Designing a minibinder against the SRCR domain of human transmembrane protease serine 3

The target was the scavenger receptor cysteine-rich (SRCR) domain of human transmembrane protease serine 3, with this sequence: RVGGQNAVLQVFTAASWKTMCSDDWKGHYANVACAQLGFPSYVSSDNLRVSSLEGQFREEFVSIDHLLPDDKVTALHHSVYVREGCASGHVVTLQCT

The site combined loops with short stretches of helix and strand. The binder was an 88-residue helical minibinder that began as: DVFEELRREVDRAESPEEMERLGRLLRDEYRRRIQNNIRIFREDLARATGPEEAEERRGDRRAIAIRQELKERLQAVIERYARKRAAQ

Backbone model:
């Protein structure tokens, strides 16, 4: 899902919504996210500093694990790992369609 | 493929510093990530007990099976690393 004033991307895994770190993020994963939301593709995907986030988006994080080939990833929540923070210091924003 | 890239990095490593970095990358990052994800998905299965959660459970079981396969592939790279380490 996307939420907040800046359309912050979140993924539901391990019983809660977690914020997507921008670490190793690519346009392919933006398309997968938008397809899961019911849109044909993404329009834009940008980085937002963690320090700029509303508190609810700074609690828990995930990153793409890159363990499967990109074309085999069809659901983001099965291809992420949970982390305590983003090494990039940034999270993903997403605009679909 | 990340495992082929990791294997190639193991094969290319020439210095003790590169070998030490690769050892940490394989054991402390990739192996830990896979093990933690398996634990998380198993915990999700234990919590998702109602009939309305059946699709979530199927997804978690599939994700665990994939991670167990990836764990085996990572172990092969770790064994290749260990053999090279021992030859030095």
């Amino acid at each position: 899902r996307v939420g907040g004033q800046n359309a912050v991307l979140q993924v539901f895994t391990a019983a809660s919504w977690k914020t997507m770190c921008s670490d190793d993020w690519k346009g392919h994963y933006a398309n997968v996210a938008c397809a899961q939301l019911g849109f044909p593709s993404y329009v834009s995907s940008d980085n937002l500093r963690v320090s700029s986030l509303e508190g609810q988006f700074r609690e828990e994080f995930v990153s793409i694990d890159h363990l499967l080939p990109d074309d085999k990833v069809t659901a983001l929540h099965h291809s992420v790992y949970v982390r305590e923070g983003c090494a990039s210091g940034h999270v993903v924003t997403l605009q679909c369609t | 493929d990340v495992f082929e890239e990791l294997r190639r990095e193991v094969d290319r490593a020439e210095s003790p510093e590169e070998m030490e970095r690769l050892g940490r990358l394989l054991r402390d990052e990739y192996r830990r990530r896979i093990q933690n994800n398996i634990r998380i998905f198993r915990e999700d299965l234990a919590r998702a007990t109602g009939p309305e959660e059946a699709e979530e459970r199927r997804g978690d079981r599939r994700a665990i099976a994939i991670r167990q396969e990836l764990k085996e592939r990572l172990q092969a790279v770790i064994e290749r690393y260990a053999r090279k380490r021992a030859a030095q």

On the target, the site included Thr13, Ala14 and Ala15, a loop from Asp65 to Leu68, and Lys72, Thr74, His77, His78, Val80 and Tyr81. All structures and outcomes here came from computation, and none was measured in an experiment. Each candidate was built from, and compared with, the best design so far, called the reference. The first reference was the starting design, which could not be placed reliably on the target.

1. The first candidate combined Ile34Glu and Asp44Leu in the binder's second helix, where neither original residue had contacts that could be trusted. Predicted affinity fell, and both changes were dropped. The pair effectively swapped the locations of an acidic and a hydrophobic side chain, but with the binding mode still uncertain, no contact could explain the loss.

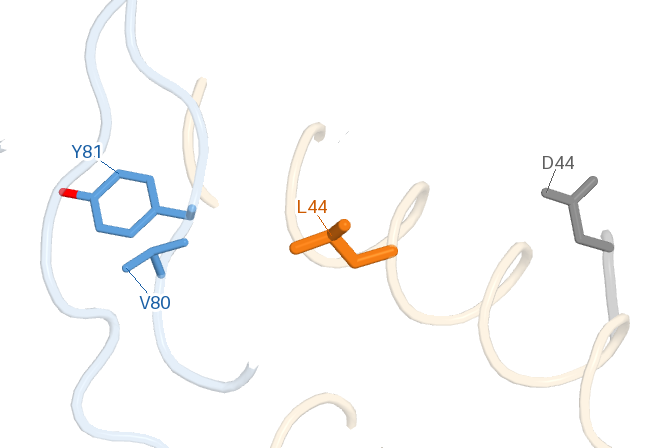
Asp44Leu, with the old binder laid onto the new pose, the old side chain in gray, the new one in orange and target Val80 and Tyr81 in blue. Dashes in these pictures mark polar contacts in a single prediction; only those that persist from model to model count as bonds in the text.

2. Tyr30Trp and Asp44Pro altered the same helix, again at positions with no established partners. This pair was computed to be unfavorable, and the binder remained without a reliable placement. Proline lacks the backbone NH that a helix uses for hydrogen bonding, so it may have distorted the helix, although its effect could not be separated from that of the bulkier tryptophan.

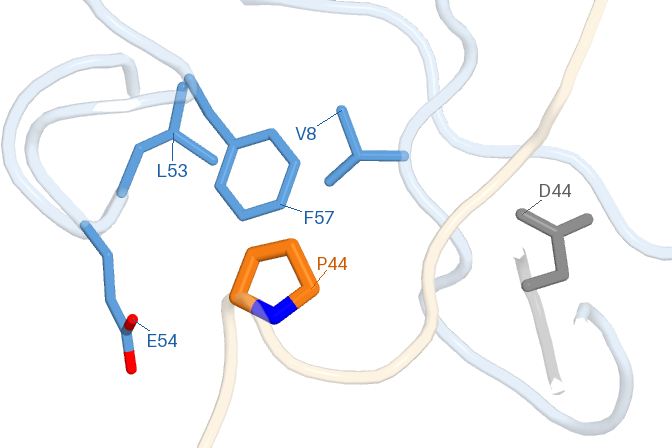
Asp44Pro, with the old binder laid onto the new pose, near target Val8, Leu53, Glu54 and Phe57.

3. Asn37Leu replaced a second-helix amide, whose contacts were unknown, with a hydrocarbon of similar size. Predicted affinity fell, leaving the starting design as the reference. Leucine cannot form side-chain hydrogen bonds, but neither model was dependable enough to show whether that mattered.

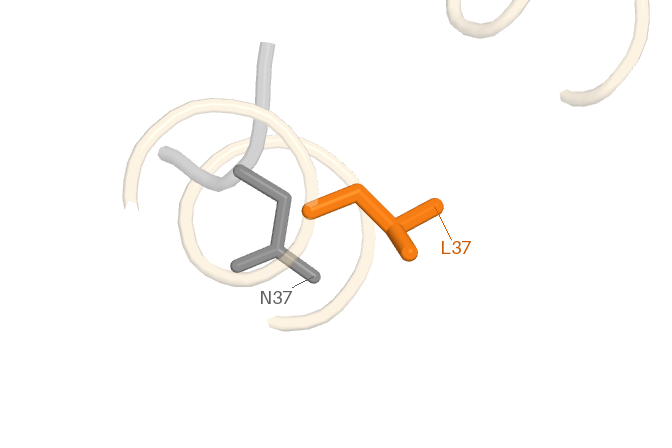
Asn37Leu, with the old binder laid onto the new pose and no target residue close enough to draw.

4. Phe3Leu in the first helix was paired with Glu56Tyr in the third, and neither old residue had a defined partner. Predicted affinity rose sharply, and this candidate became the reference. The binder now took a definite position, with its Leu3 grazing target Leu67 and its Tyr56 resting against target Phe12. The aromatic contact may have helped it dock, or the smaller leucine may have let the helices settle differently. Neither change could be credited alone.

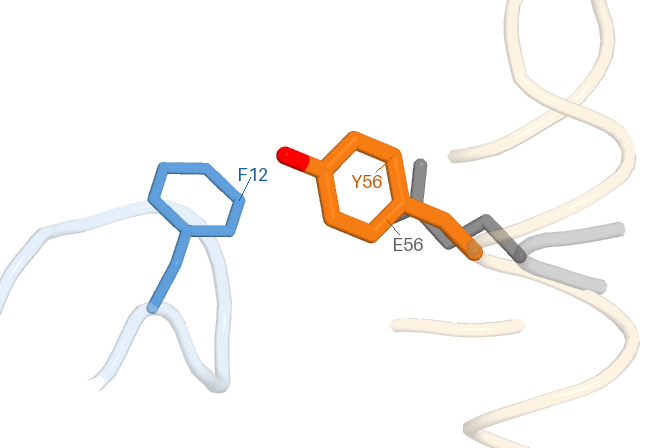
Glu56Tyr beside target Phe12.

5. Next came Tyr30His and Arg73Lys. Binder Tyr30 hydrogen bonded to target His66 and lay against both His66 and Leu67, while Arg73, in the binder's third helix, only brushed target Pro69. The pair was computed to be strongly unfavorable, and no reliable complex remained. Tyrosine had more contacts to lose, so a likely cause was that the shorter histidine could neither reach as far nor cover the loop as well.

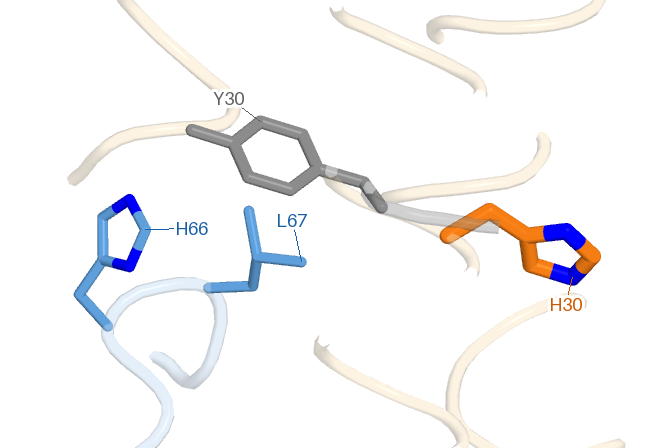
Tyr30His laid onto the reference pose, with target His66 and Leu67.

6. Asp44Glu lengthened a second-helix residue that touched target Ala14, and Ala63Thr enlarged a third-helix residue that sat against target His78. Predicted affinity fell steeply, and the binder's placement became uncertain. Glutamate kept the charge but may have carried it too far out, and branched threonine suits a helix less well than alanine. Either could have been responsible.

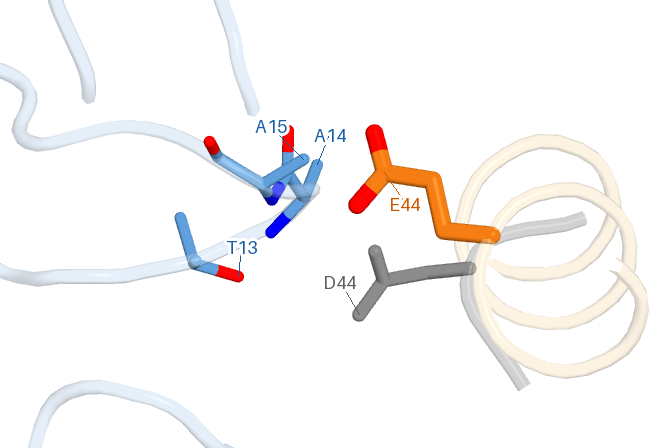
Asp44Glu laid onto the reference pose, with target Thr13, Ala14 and Ala15.

7. Tyr30Leu and Phe41Gln replaced two aromatic residues of the second helix. The tyrosine engaged target His66 and Leu67, whereas the phenylalanine made only glancing contact with target Thr13, His77 and Val80. The result was a large fall in predicted affinity, with no trustworthy docking. Leucine offered neither tyrosine's ring nor its hydroxyl, which fitted the reading of candidate 5, though the glutamine may have contributed.

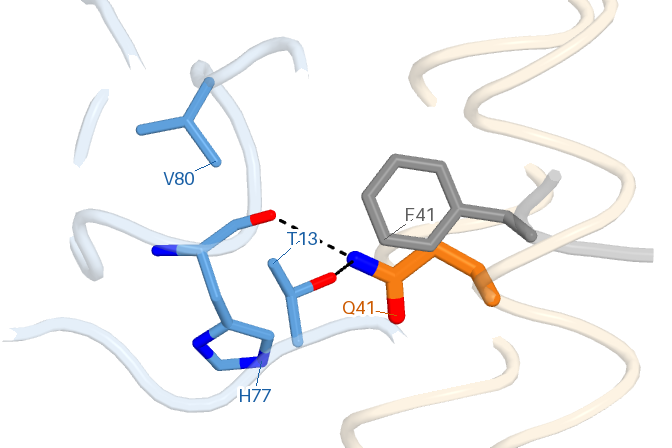
Phe41Gln with target Thr13, His77 and Val80.

8. Ala63Tyr and Leu70Met both lay in the third helix, where the alanine met target His78 and the leucine met target Leu67 and Leu68. Together they were computed to be unfavorable. Binder Tyr63 kept the His78 contact and added hydrogen bonds to target Thr74 and to the backbone of Lys72 and Thr74, but binder Met70 lost touch with target Leu68. Elsewhere, binder Ile40 reached target Ala14, binder Asp60 bonded to target His78, and binder Arg67 traded a bond to the target's Val80 backbone for a salt bridge with its Asp65. Binder Arg33 lost its bond to target Tyr81. The lost leucine packing and hydrogen bonds may have outweighed the gains, since new polar contacts must first pay for displacing water.

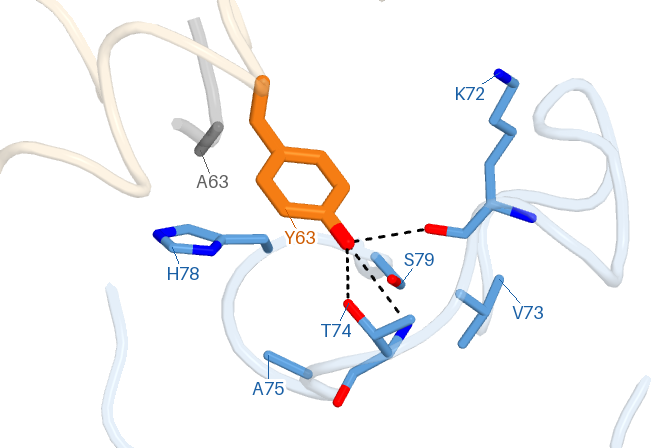
Ala63Tyr among target Lys72, Val73, Thr74, Ala75, His78 and Ser79.

9. Phe41Arg was a single change to the ring that skimmed target Thr13, His77 and Val80. Predicted affinity rose, and the arginine joined Leu3 and Tyr56 in the new reference. It hydrogen bonded to target Thr13 and the His77 backbone while lying against His77 and His78. Binder Ile40 also gained contact with target Ala14, although binder Arg67 lost its bond to the target's Val80 backbone. A long side chain tipped with hydrogen-bond donors probably suited this polar patch better than a loosely fitting ring.

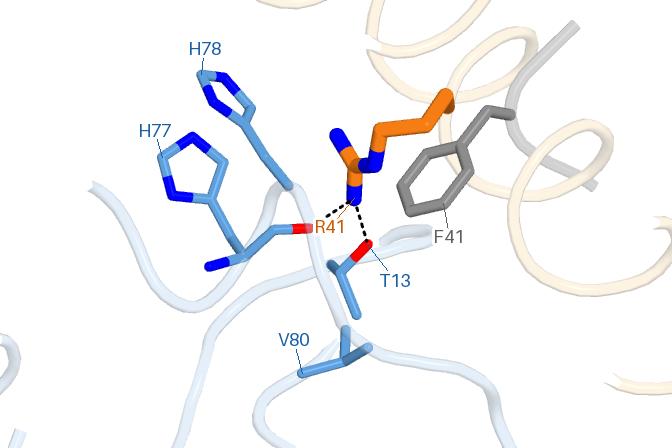
Phe41Arg with target Thr13, His77, His78 and Val80.

10. This candidate carried Asn36Leu and Gly59Glu. Asn36, in the binder's second helix, lay along target Tyr81 and Val82 and bonded to the Val82 backbone, while Gly59, in its third, just reached target His78. The changes were computed to be highly unfavorable and left no dependable binding mode. Leucine could not have kept the backbone bond, and a glutamate in place of glycine may have crowded the histidine.

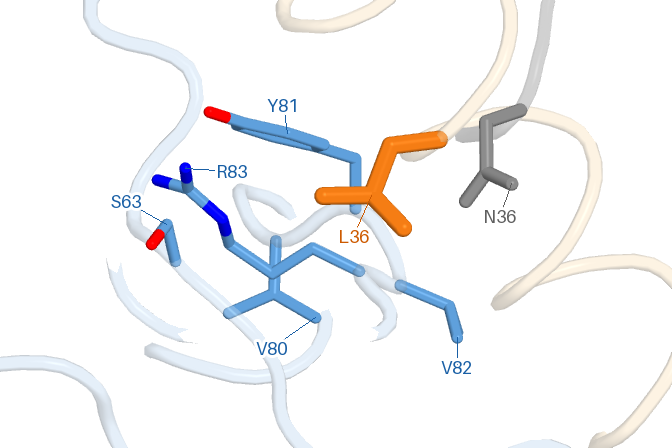
Asn36Leu laid onto the reference pose, with target Ser63, Val80, Tyr81, Val82 and Arg83.

11. Tyr56Glu restored the starting residue at a third-helix position that, in the current reference, had no persistent contact with the target. Predicted affinity fell sharply, and the binder could no longer be placed with confidence. The contacts did not explain this, and the result showed only that tyrosine was preferred in this particular sequence.

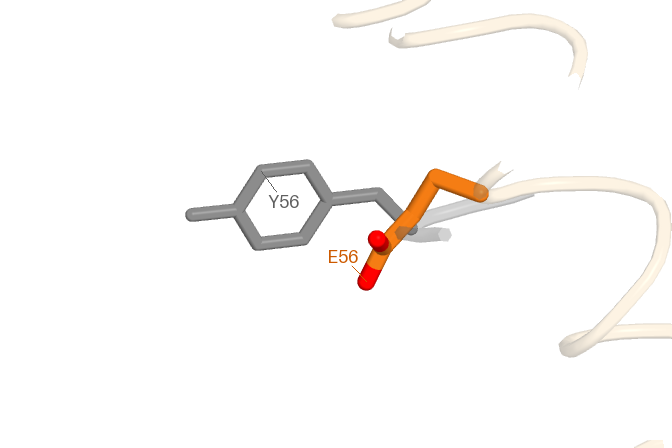
Tyr56Glu laid onto the reference pose, with no target residue close enough to draw.

12. Ile40Gln changed a second-helix residue nestled against target Ala14, Val80 and Val82. It was computed to be very unfavorable, with the docking left unresolved. Those partners are all small and nonpolar, so an amide among them would probably shed water with little compensation. As a lone change, it gave fairly direct evidence for the value of isoleucine here.

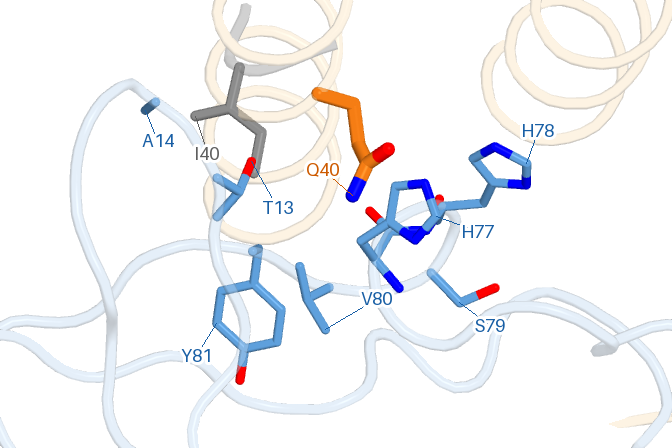
Ile40Gln laid onto the reference pose, with target residues including Thr13, Ala14, Val80 and Tyr81.

13. Ala65Glu added a charge at a third-helix position with no lasting target contact. Predicted affinity was essentially unchanged, and the reference was kept. The glutamate found no steady partner either, so it presumably sat in solvent, where the charge was easily accommodated.

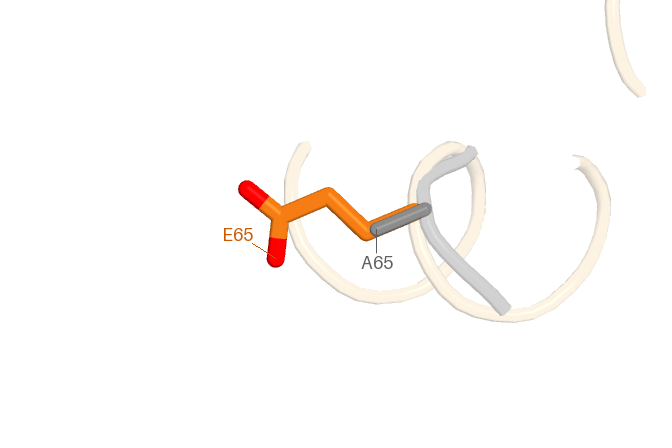
Ala65Glu, with no target residue near enough to be shown.

14. Asn37Lys was tried with Arg67Tyr. Binder Asn37 hydrogen bonded to the target backbone at His78 and Val80. Binder Arg67 formed a salt bridge with target Asp65 and bonded to Ser79 and the His78 backbone. Predicted affinity fell a long way, and no credible placement emerged. Both changes removed groups that held the same stretch of target backbone, and lysine cannot mimic a short amide that both donates and accepts bonds. This candidate could not show how the cost was divided.

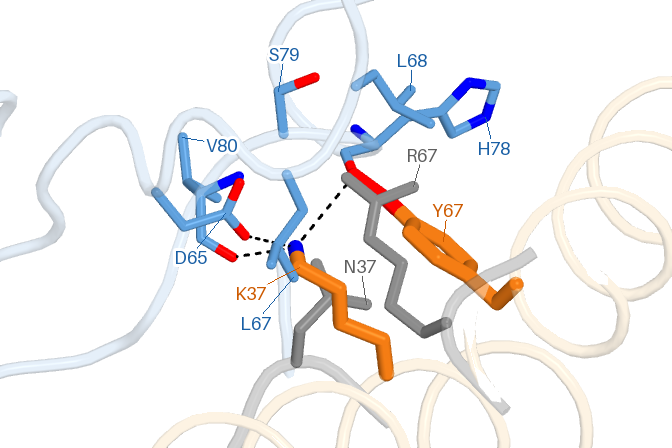
Asn37Lys and Arg67Tyr with target Asp65, Leu67, Leu68, His78, Ser79 and Val80.

15. Tyr30Leu was now combined with Asn36Glu. The tyrosine rested on target Leu67, and the asparagine touched target Tyr81 and Val82 and bonded to the latter's backbone. This combination was computed to be strongly unfavorable, and its contacts could not be assigned. Glutamate lacks asparagine's donor group and leucine lacks tyrosine's broad face, so either position may have suffered.

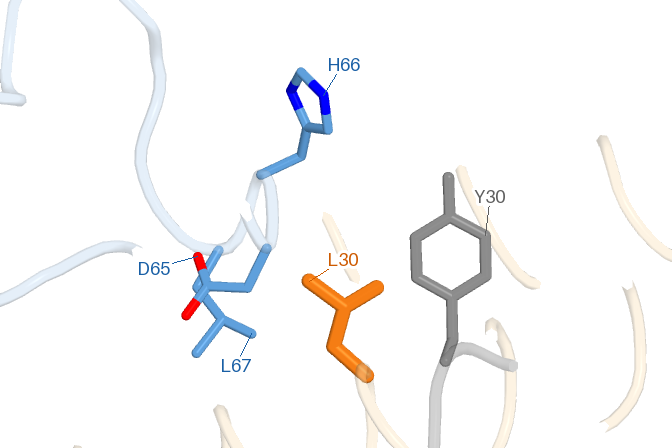
Tyr30Leu with target Asp65, His66 and Leu67.

16. Ile40Met and Asp44Leu sat one helical turn apart. The isoleucine contacted target Ala14, Val80 and Val82, while the aspartate lay against target Thr13 and hydrogen bonded to it and to the Ala14 backbone. Predicted affinity fell heavily, and the complex became ill-defined. Leucine could not supply those bonds, and flexible methionine, though nonpolar, may have fitted less snugly than isoleucine.

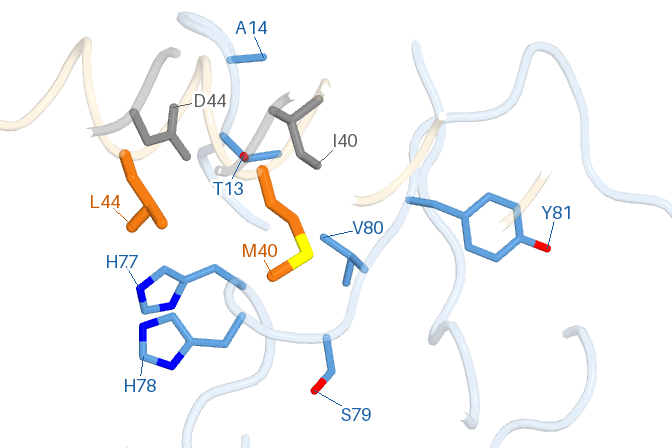
Ile40Met and Asp44Leu laid onto the reference pose, with target residues including Thr13, Ala14 and Val80.

17. Arg33Tyr and Asp44Ala also fell within the second helix. The arginine bonded to the backbone of target Asp65 and stretched across Asp65 and Tyr81, and the aspartate held target Thr13 and Ala14. The pair was computed to be highly unfavorable, with no reliable geometry to inspect. Alanine would have forfeited the aspartate's hydrogen bonds, and a rigid ring may have been unable to follow the arginine's path.

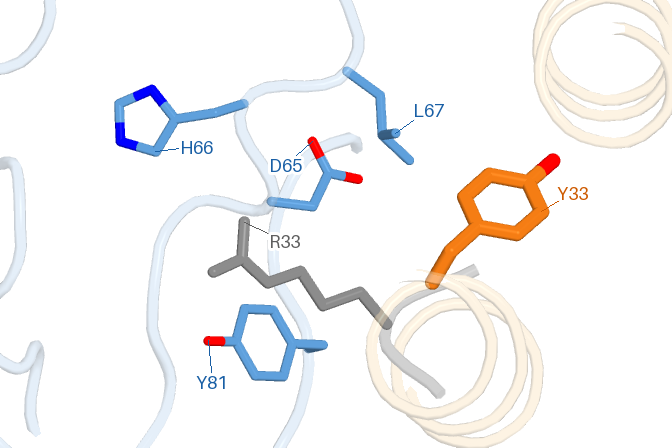
Arg33Tyr laid onto the reference pose, with target Asp65, His66, Leu67 and Tyr81.

18. Arg32Lys and Asn36Asp altered a second-helix arginine with no regular target partner and the asparagine beside target Tyr81 and Val82. A steep fall in predicted affinity followed, along with loss of a defined placement. The aspartate was the likelier cause, since it kept asparagine's shape but could not donate a hydrogen bond to the target backbone. Leucine and glutamate shared that deficiency, though none of the three was tested alone.

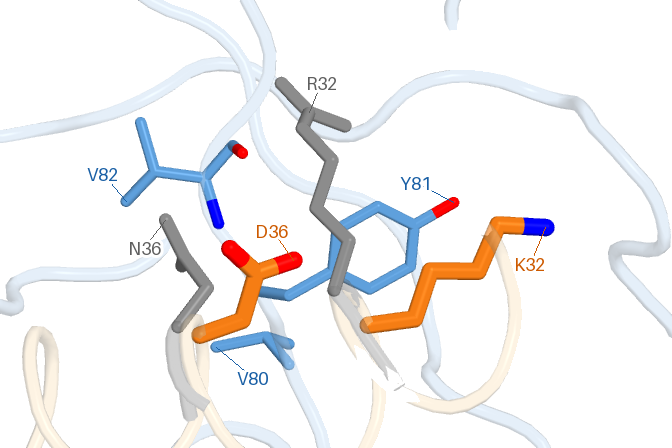
Asn36Asp and Arg32Lys laid onto the reference pose, with target Val80, Tyr81 and Val82.

19. Tyr56Glu and Arg67Tyr were made together in the third helix. The old tyrosine had no persistent contact, while the arginine paired with target Asp65 and bonded to Ser79 and the His78 backbone. Predicted affinity rose, and this candidate became the reference. Binder Glu56 hydrogen bonded to target His77, and binder Tyr67 bonded to target Asp65 while lying against Asp65 and Leu68. Only Arg67Tyr separated this design from candidate 11, so that change made the difference when Glu56 was present. Its ring may have seated the helix so that the glutamate could reach the histidine. The fall in candidate 14 could therefore have come from Asn37Lys, or from Tyr67 needing Glu56 alongside it.

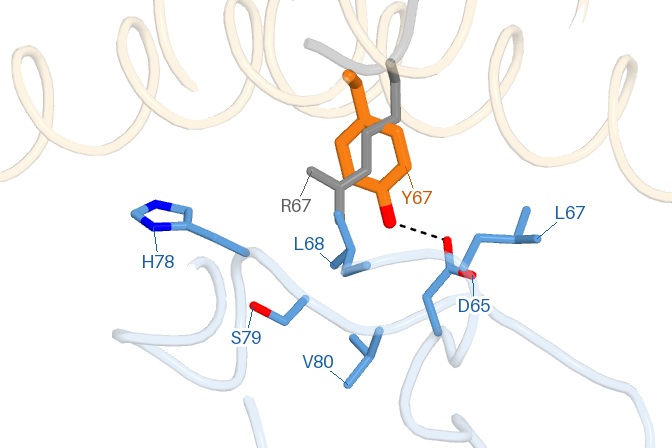
Arg67Tyr with target Asp65, Leu67, Leu68, His78, Ser79 and Val80.

Candidate 19 was the best design overall, with a confidently modelled interface and a predicted affinity far above that of the start. It retained Phe3Leu, Phe41Arg and Arg67Tyr, with position 56 back at glutamate: DVLEELRREVDRAESPEEMERLGRLLRDEYRRRIQNNIRIRREDLARATGPEEAEERRGDRRAIAIYQELKERLQAVIERYARKRAAQ

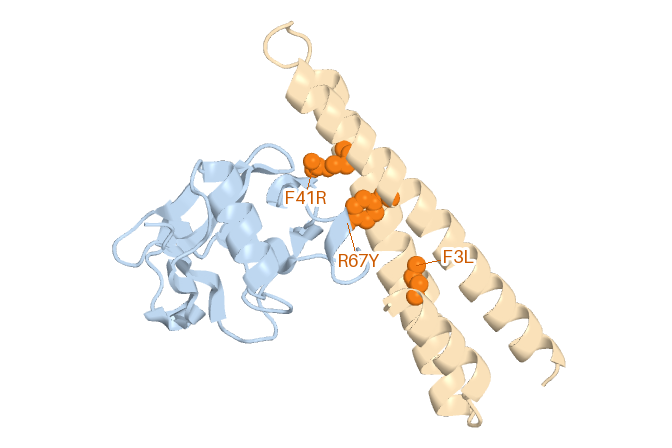
The final complex, with the target in pale blue, the binder in pale orange and the side chains that differ from the start as orange spheres.

The predictions favored a binder that covered the target's His66 to Leu68 loop with aliphatic and aromatic side chains. In the final model these were binder Val2, Tyr30, Ile34, Tyr67 and Leu70, with the tyrosines also bonding to target His66 and Asp65, and binder Arg33 forming a salt bridge with that aspartate. Beside target Ala14, a branched hydrophobic residue, binder Ile40, was preferred.

Elsewhere the predictions favored well-placed polar groups. Binder Asn37 bonded to the target's Val80 backbone, and binder Arg41 to its Thr13 and His77 backbone. Binder Glu56, Asp60 and Arg62 bonded to target His77, His78 and Thr74 respectively, while the binder's small Ala63 and larger Ile66 sat against target His78 and Lys72.

The clearest thing to avoid was polar glutamine at binder position 40. Every candidate that replaced binder Tyr30, Asn36, Asn37 or Asp44, or enlarged Ala63, also lost predicted affinity, although most of that evidence came from paired changes, and Asn36 and Asp44 were not among the final contacts. Binder positions 56 and 67 were best chosen together, since the predictions favored glutamate at the first only with tyrosine at the second.